# Mutating a nanobody against ribonuclease VapC

The target, ribonuclease VapC from Verrucomicrobiota (possibly a single domain of it): MPAFLLDTNVLSEIRKGPSRAQPEVWQWWLAMKDQPLFLSVMTLGEIRKGIDRIASRDQPQALLLERWLEEVKESFKAQLIDITPAIAERWGRLQAIRVLPEVDALLASTALHHDLTLVTRNEVDFDGLGVRVLNPFLKG

The starting binder, a 116-residue nanobody: EVKLVESGGGLVQPGGSLRLSCAASGSIRRLLWMGWYRQTPGKQRDLVADIDEDGDTGYGDSVKGRFTISRDNTKNTVYLQMNSLKPEDTAVYYCYGLKNFLKIYWGQGTQVTVSS

Structure prediction before any mutation:
Amino acid sequence: MPAFLLDTNVLSEIRKGPSRAQPEVWQWWLAMKDQPLFLSVMTLGEIRKGIDRIASRDQPQALLLERWLEEVKESFKAQLIDITPAIAERWGRLQAIRVLPEVDALLASTALHHDLTLVTRNEVDFDGLGVRVLNPFLKG
Amino acid sequence: EVKLVESGGGLVQPGGSLRLSCAASGSIRRLLWMGWYRQTPGKQRDLVADIDEDGDTGYGDSVKGRFTISRDNTKNTVYLQMNSLKPEDTAVYYCYGLKNFLKIYWGQGTQVTVSS
């Protein structure tokens, strides 16, 4: 039974809705939304970083993203995965043998620990780590 | 529980106009996205139009320029103004609503028939 860990790029694409989202991503979402879908708490952090980086440049967009962040927290409540000691140790082991951006390594470690399929646009960044990866942005 | 109620379908001649309405009722007063899909027998549902809570709109390619979606947030209702109707617009039109990222609600559908 498949269970999925979504990255921020996938979630951001779904936010655009059926008319603006890339059709392959939206069709994947529509087919899979009733399956177990999870987020890392680090995805909340990435969204917050994005909001705060644009707040002085584009306040209307920042306010829209604030609402989005609240909807993400409400939608995924019990499906938000903390960085536990076990995941943190897995992260440390991974970073010792393979250099990755820290959040990517945390996502891979979370997915490995919980036996989840990582859903991401950047599937090749995770080659060789033993994590199952799905890229819904690819055609066909 | 959310109920979506479509109205305004019917029979119209080519070149004519119809206005569809979709009201959300039940325990929800506001949906993040509302919109319309349509389906002909034996085919998948096709996106017609959608509108988010801020009023941003999107349209399927085959209806762009002819259909206009709008939203009344006080009534939690969307409207689809369909102009310059063509026989290929004949379909069952389904309203949909998205409360949050995990819940999509569908209406029962309303028939639109464009025939001379």

The site on the target comprised a helix and loop spanning I14 to R20, a stretch from W26 to L37, and a helical face from R67 to F76. Numbering is sequential along each chain and follows no antibody scheme. All structures and binding effects here were computed, and none were measured. Each variant was built on and compared with the best design so far, called the parent.

## Variant 1: F101->Y

F101 sat in the binder's CDR3, with no assignable contacts because the starting design could not be placed reliably. As a result of F101->Y, predicted affinity increased, and this variant became the parent.

Y101 packed against the target's I14, R15, W68, S75 and F76, hydrogen bonded to W68 and made a backbone hydrogen bond with S75. Tyrosine keeps the ring and adds a hydroxyl, which probably helped anchor it in this partly polar patch.

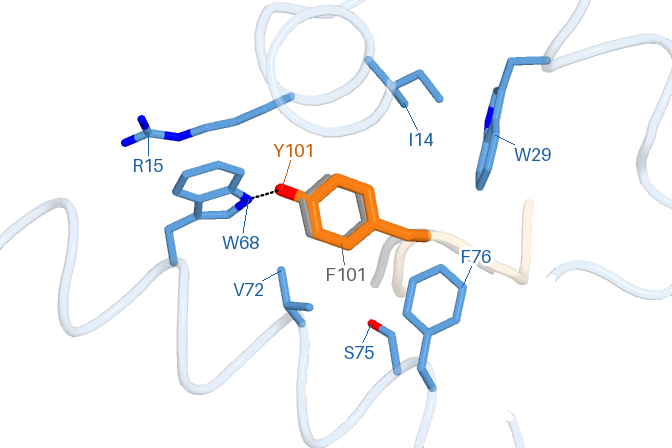
F101->Y near target I14, R15, W68, S75 and F76, with the old side chain gray, the new one orange and target residues blue, as in all close-ups. These views use one predicted model apiece and draw its polar contacts as dashes; the text goes by what most predictions agree on, which may be fewer bonds.

## Variant 2: D50->S

D50, in CDR2, lay against the target's P18 and S19 and hydrogen bonded to both the side chain and backbone of S19. D50->S, when placed in the parent, left predicted binding about where it was, so D50 stayed.

Serine kept only the P18 contact, while the binder's Y101 traded target R15 for E71. The bonds to S19 were apparently dispensable here.

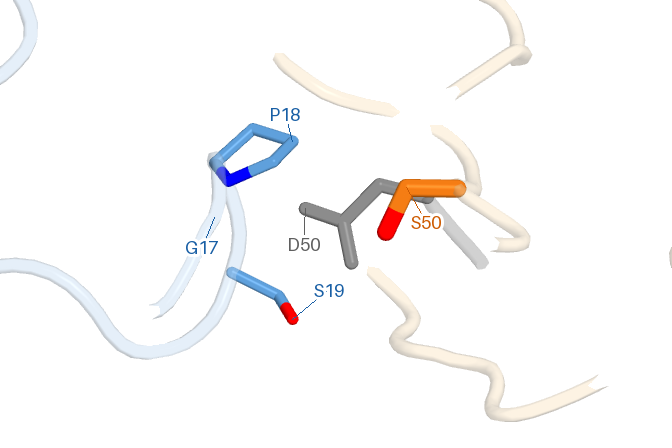
D50->S beside target G17, P18 and S19.

## Variant 3: N100->L

N100, in CDR3, rested against the target's S75. For N100->L, the model expected binding to fall sharply, and the mutation was dropped.

No reliable pose emerged. Leucine is close to asparagine in size, so the loss of polarity or a change in loop shape may have been responsible.

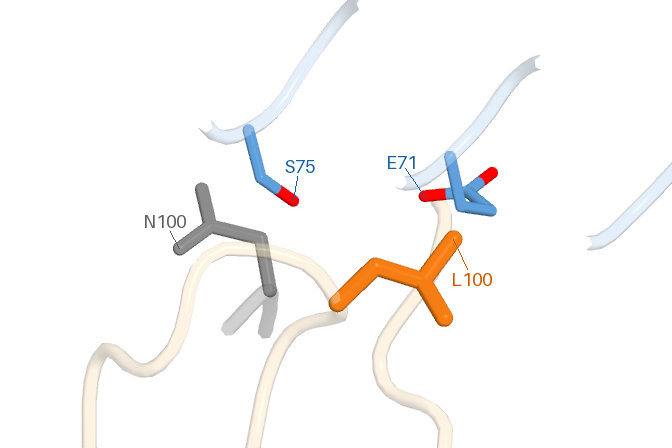
N100->L laid onto the parent's pose, near target E71 and S75.

## Variant 4: G58->S

G58, in CDR2, only grazed the target's S19. Relative to the parent, G58->S greatly weakened the predicted association and was discarded.

The variant could not be docked with confidence, which so faint a contact does not explain. Possibly there was no room for a side chain, or the backbone needed glycine's flexibility.

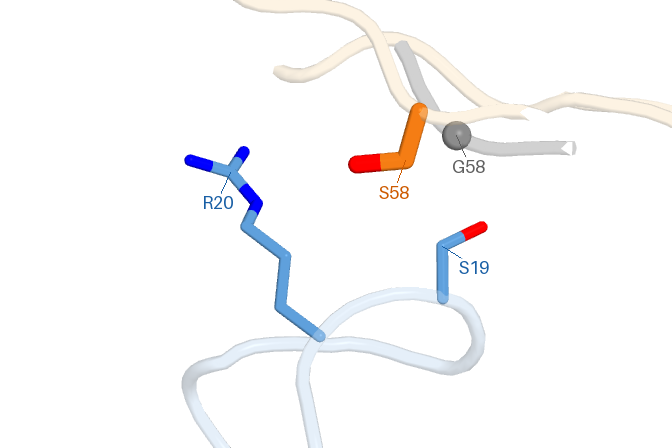
G58->S beside target S19 and R20.

## Variant 5: W33->F

W33, in CDR1, covered the target's K16, G17 and P18. With W33->F, computed affinity increased, and the mutation was carried forward.

F33 kept G17 and P18 but let go of K16, and the binder's Y101 picked up target E71. The bulky indole may have crowded this loop, with its replacement letting CDR3 settle more closely.

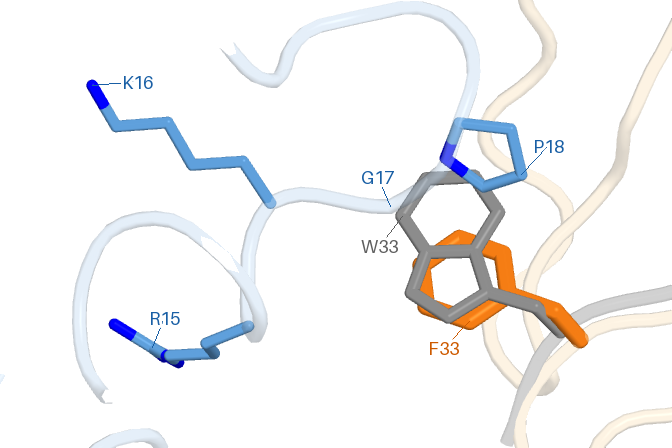
W33->F against target R15, K16, G17 and P18.

## Variant 6: N100->L with F33 present

In the parent that now carried F33, N100 still touched the target's S75. Placing N100->L in this background shifted predicted binding very unfavorably, so asparagine stayed.

This time there was a pose, with L100 against target E71 and E74. The binder's D54 lost its salt bridge to target R67, and Y101 lost its backbone bond with target W29 and its packing on V72. A greasy side chain probably suited this polar surface poorly.

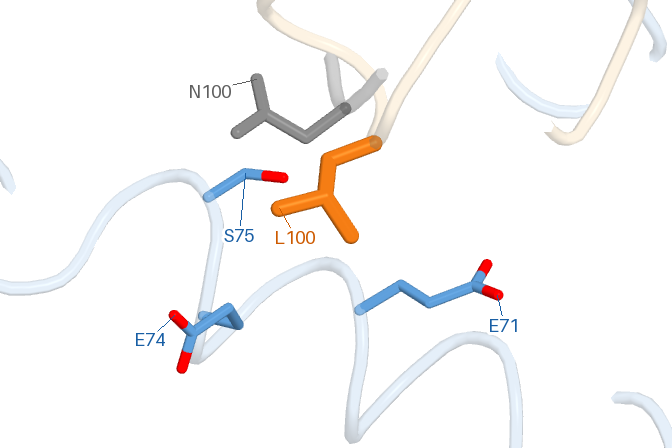
N100->L near target E71, E74 and S75.

## Variant 7: L32->D

L32, in CDR1, leaned on the target's E71. For L32->D, the model expected a steep fall in binding, and the parent was kept.

D32 formed a salt bridge with target R67, but the binder's D54 lost its own. Binder Y37 took up contact with target P18 as F33 lost it, and binder T57 lost its backbone bond with target R20. A carboxylate next to E71 was likely repelled, and the new salt bridge merely replaced an existing one.

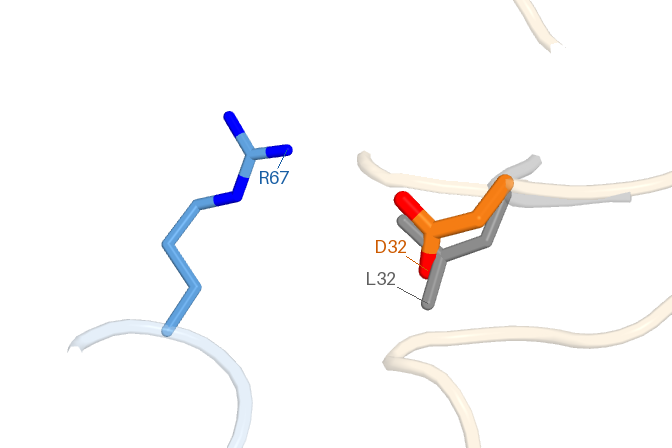
L32->D near target R67, with the old binder laid onto the new pose.

## Variant 8: L98->N

L98, in CDR3, packed against the target's W29. Relative to the parent, L98->N made the modelled association much weaker and was not kept.

Asparagine hardly reached W29. The binder's L32 and Y101 both came off target E71, and the bond from T57 to target R20 disappeared. The tryptophan ring seemed to need a nonpolar partner, whose removal loosened other parts of the interface.

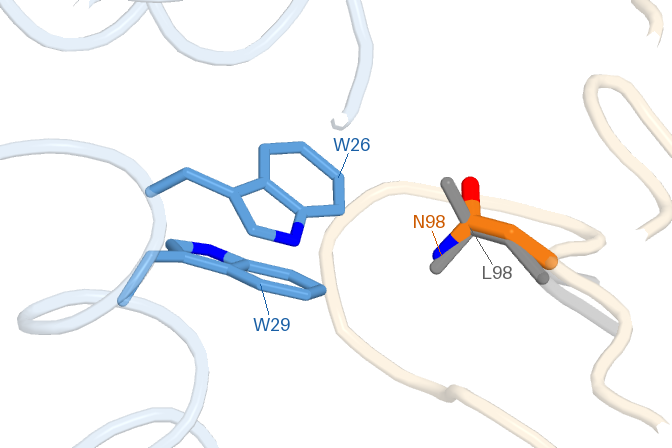
L98->N beside target W26 and W29.

## Variant 9: L32->I

The parent's L32 was in contact with the target's E71. As a result of L32->I, predicted affinity decreased, so leucine was retained.

I32 still touched E71, and the binder's R30 and L102 gained contacts with target E71 and S75, respectively. However, Y101 lost its backbone bond with target W29. Isoleucine branches closer to the backbone, which may have nudged the neighboring loops out of position.

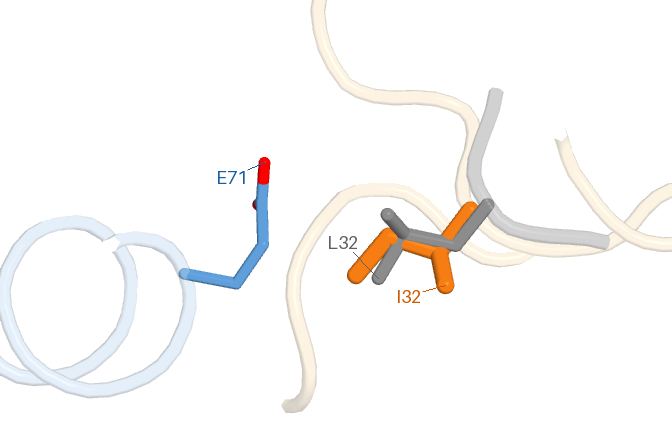
L32->I beside target E71.

## Variant 10: Y101->F

Y101 by now packed against the target's R15, W68, E71, V72 and S75, with a hydrogen bond to W68 and backbone bonds with W29 and S75. Y101->F, when placed in the parent, shifted computed binding strongly for the worse, and tyrosine stayed.

Phenylalanine touched only R15 and W68 and made none of those hydrogen bonds. Since only the hydroxyl was removed, that group probably held the ring and its backbone in place.

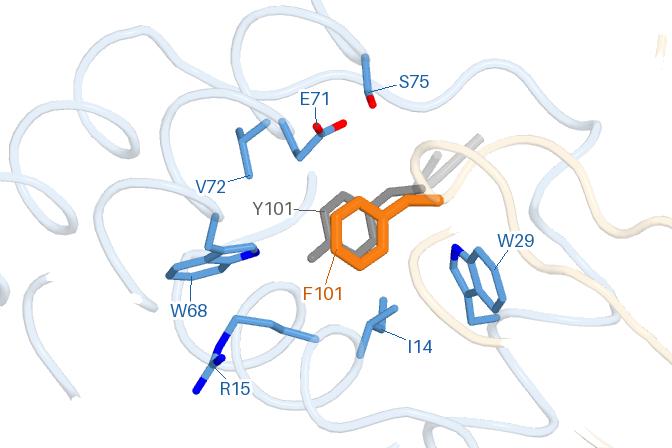
Y101->F among target I14, R15, W29, W68, E71, V72 and S75.

## Variant 11: Y101->T

This mutation replaced the same tyrosine, which bridged the target's R15 and the helix from W68 to S75. For Y101->T, the model expected binding to fall a long way, and it was set aside.

The pose shifted. T101 hydrogen bonded to the backbone of target I14 and touched I14, R15, G17 and W26, keeping the backbone bond with W29 but leaving the W68 helix. The binder's L32, F33 and L47 lost contacts, while L98 and N100 found new ones. A hydroxyl apparently could not do the job without the ring's reach.

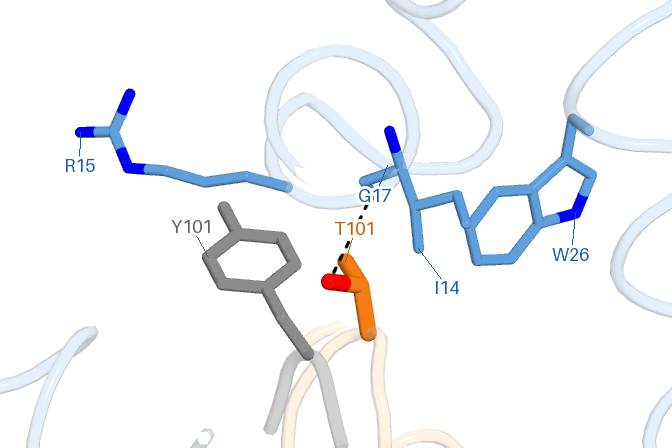
Y101->T near target I14, R15, G17 and W26, with the old binder laid onto the new pose.

## Variant 12: L102->E

L102, in CDR3, sat against the target's L37 and F76. Relative to the parent, L102->E severely weakened the predicted association and was dropped.

Glutamate left that hydrophobic pair and touched S75, plausibly because burying a charge there was costly. The binder's D52 and D56 gained salt bridges to target R20, but D54 lost its bridge to target R67 and binder Y37 its hydrogen bond to target W26.

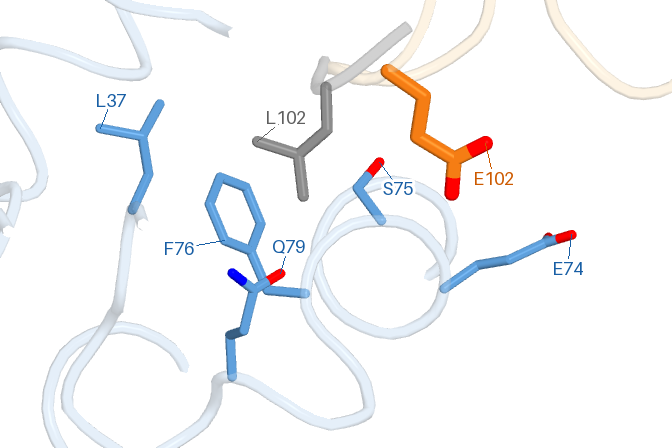
L102->E near target L37, E74, S75, F76 and Q79.

## Variant 13: R29->F

The binder's R29, in CDR1, formed a salt bridge with the target's E71. Following R29->F, modelled affinity decreased, so arginine stayed.

F29 made no lasting contact, and the binder's Y101 slipped off target E71 and V72. The charge pair had probably helped hold that helix near CDR3, something a phenyl ring could not do.

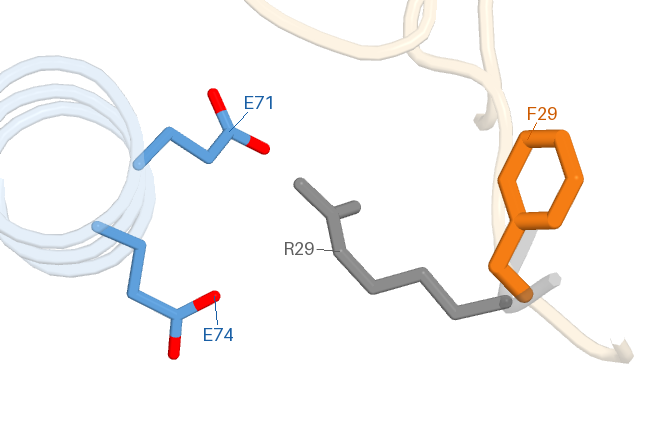
R29->F near target E71 and E74.

## Variant 14: Y96->R

Y96, at the base of CDR3, packed against the target's P18. Placed in the parent, Y96->R was predicted to be highly unfavorable for binding and was discarded.

No dependable pose was found. A long, charged side chain may have been hard to accommodate near the target's nonpolar P18, W26 and L30.

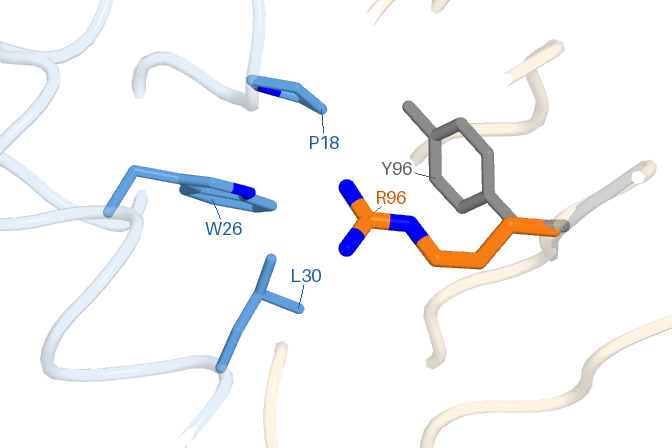
Y96->R laid onto the parent's pose, near target P18, W26 and L30.

## Variant 15: D50->G

In this parent, D50 touched the target's P18 and hydrogen bonded to S19. For D50->G, the model expected binding to fall, and aspartate was kept.

Glycine scarcely touched P18. The binder's L47 left target P18 and S19 for W26, which also gained contacts with binder F33 and Y96 while losing its bond to Y37. Since serine had been tolerated, missing packing against P18 was a likelier cause than missing charge.

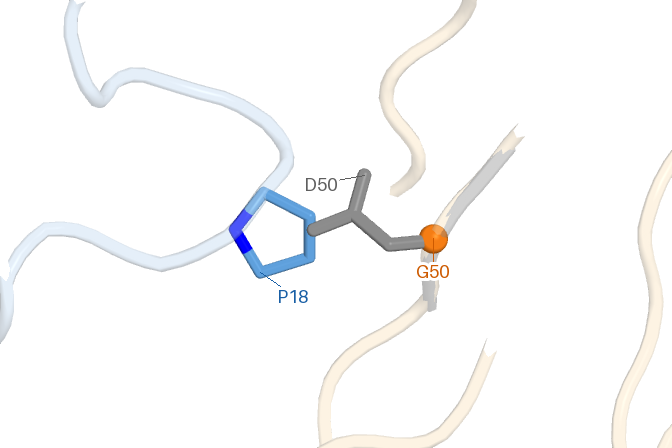
D50->G beside target P18, with the old binder laid onto the new pose.

## Variant 16: L102->V

The parent's L102 packed against the target's L37 and F76. Relative to the parent, L102->V weakened the computed association drastically, and leucine stayed.

The variant had no trustworthy pose. Valine is nonpolar but shorter and branched nearer the backbone, so this patch probably called for reach and shape as well as hydrophobicity.

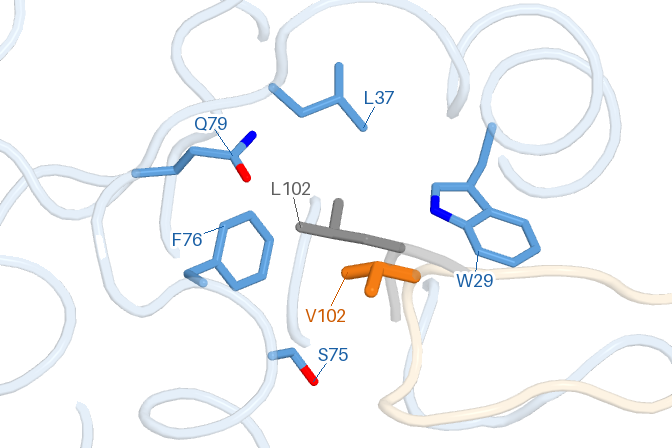
L102->V laid onto the parent's pose, near target W29, L37, S75, F76 and Q79.

## Variant 17: Y96->M

The binder's Y96 still rested on the target's P18. As a result of Y96->M, predicted affinity increased, making this variant the new parent.

M96 only brushed P18, so the contacts do not explain the gain. A slimmer, flexible side chain may have eased crowding without bringing in arginine's charge.

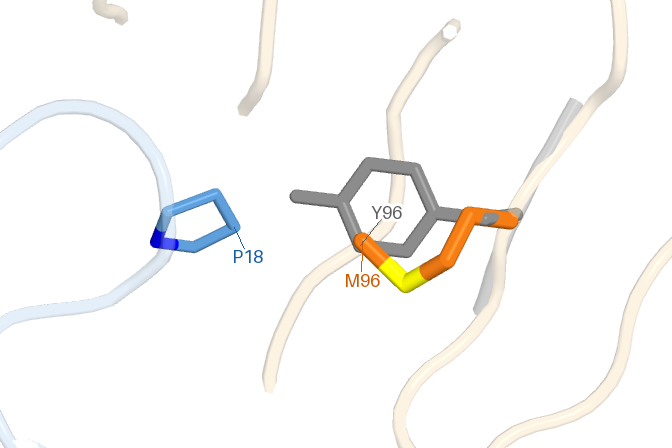
Y96->M beside target P18.

## Variant 18: F33->R

The binder's F33 lay on the target's G17 and P18. F33->R, when placed in the parent, left modelled binding roughly unchanged, and F33 was retained.

R33 touched G17 and hydrogen bonded to the backbone of target R15, while binder Y101 gained target L11. However, binder R29 lost its salt bridge to target E71, binder E53 came close to that like-charged residue, and D50 lost contacts with target S19. The gains and losses seemed to cancel.

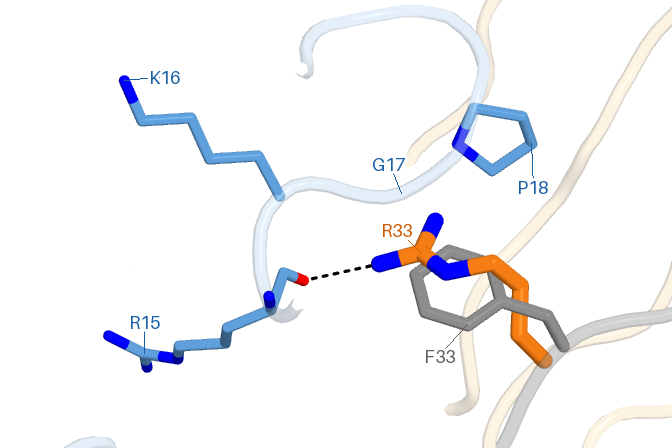
F33->R against target R15, K16, G17 and P18.

## The final design

The best design was variant 17, carrying W33->F + Y96->M + F101->Y. It was predicted to bind far better than the start, although its modelled interface was only moderately confident.

Its sequence: EVKLVESGGGLVQPGGSLRLSCAASGSIRRLLFMGWYRQTPGKQRDLVADIDEDGDTGYGDSVKGRFTISRDNTKNTVYLQMNSLKPEDTAVYYCMGLKNYLKIYWGQGTQVTVSS

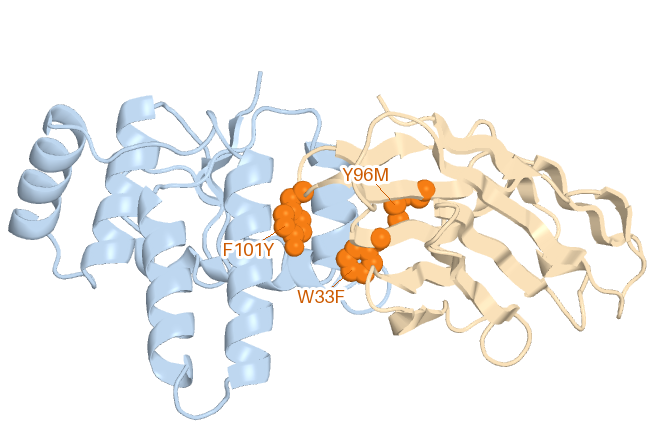
The whole final complex, with the target pale blue, the binder pale orange and side chains that differ from the start as orange spheres.

## What this target wants from a binder

The predictions favored an interface centered on CDR3. Binder position 101 needed tyrosine's ring and hydroxyl together, fitted among target R15, W68, E71, V72 and S75, though its hydrogen bond to W68 was not seen in the final model. Leucine was preferred at 98, against target W29, and at 102, against target L37 and F76. Polar N100 suited target S75.

Near target E71, the predictions favored a positive charge at binder position 29 and leucine at 32. Along the target's G17 to S19 loop, they favored F or R over W at binder position 33, D or S at 50, glycine at 58 and methionine at 96. The binder's Y37, L47, D54, T57 and I104 also contacted the target but were never mutated.

The predictions argued against acids at binder positions 32 and 102, arginine at 96, a polar residue at 98, leucine at 100 and glycine at 50. Even conservative swaps, such as isoleucine at 32, valine at 102 or serine at 58, lowered expected binding, and new salt bridges did not compensate when existing contacts were lost.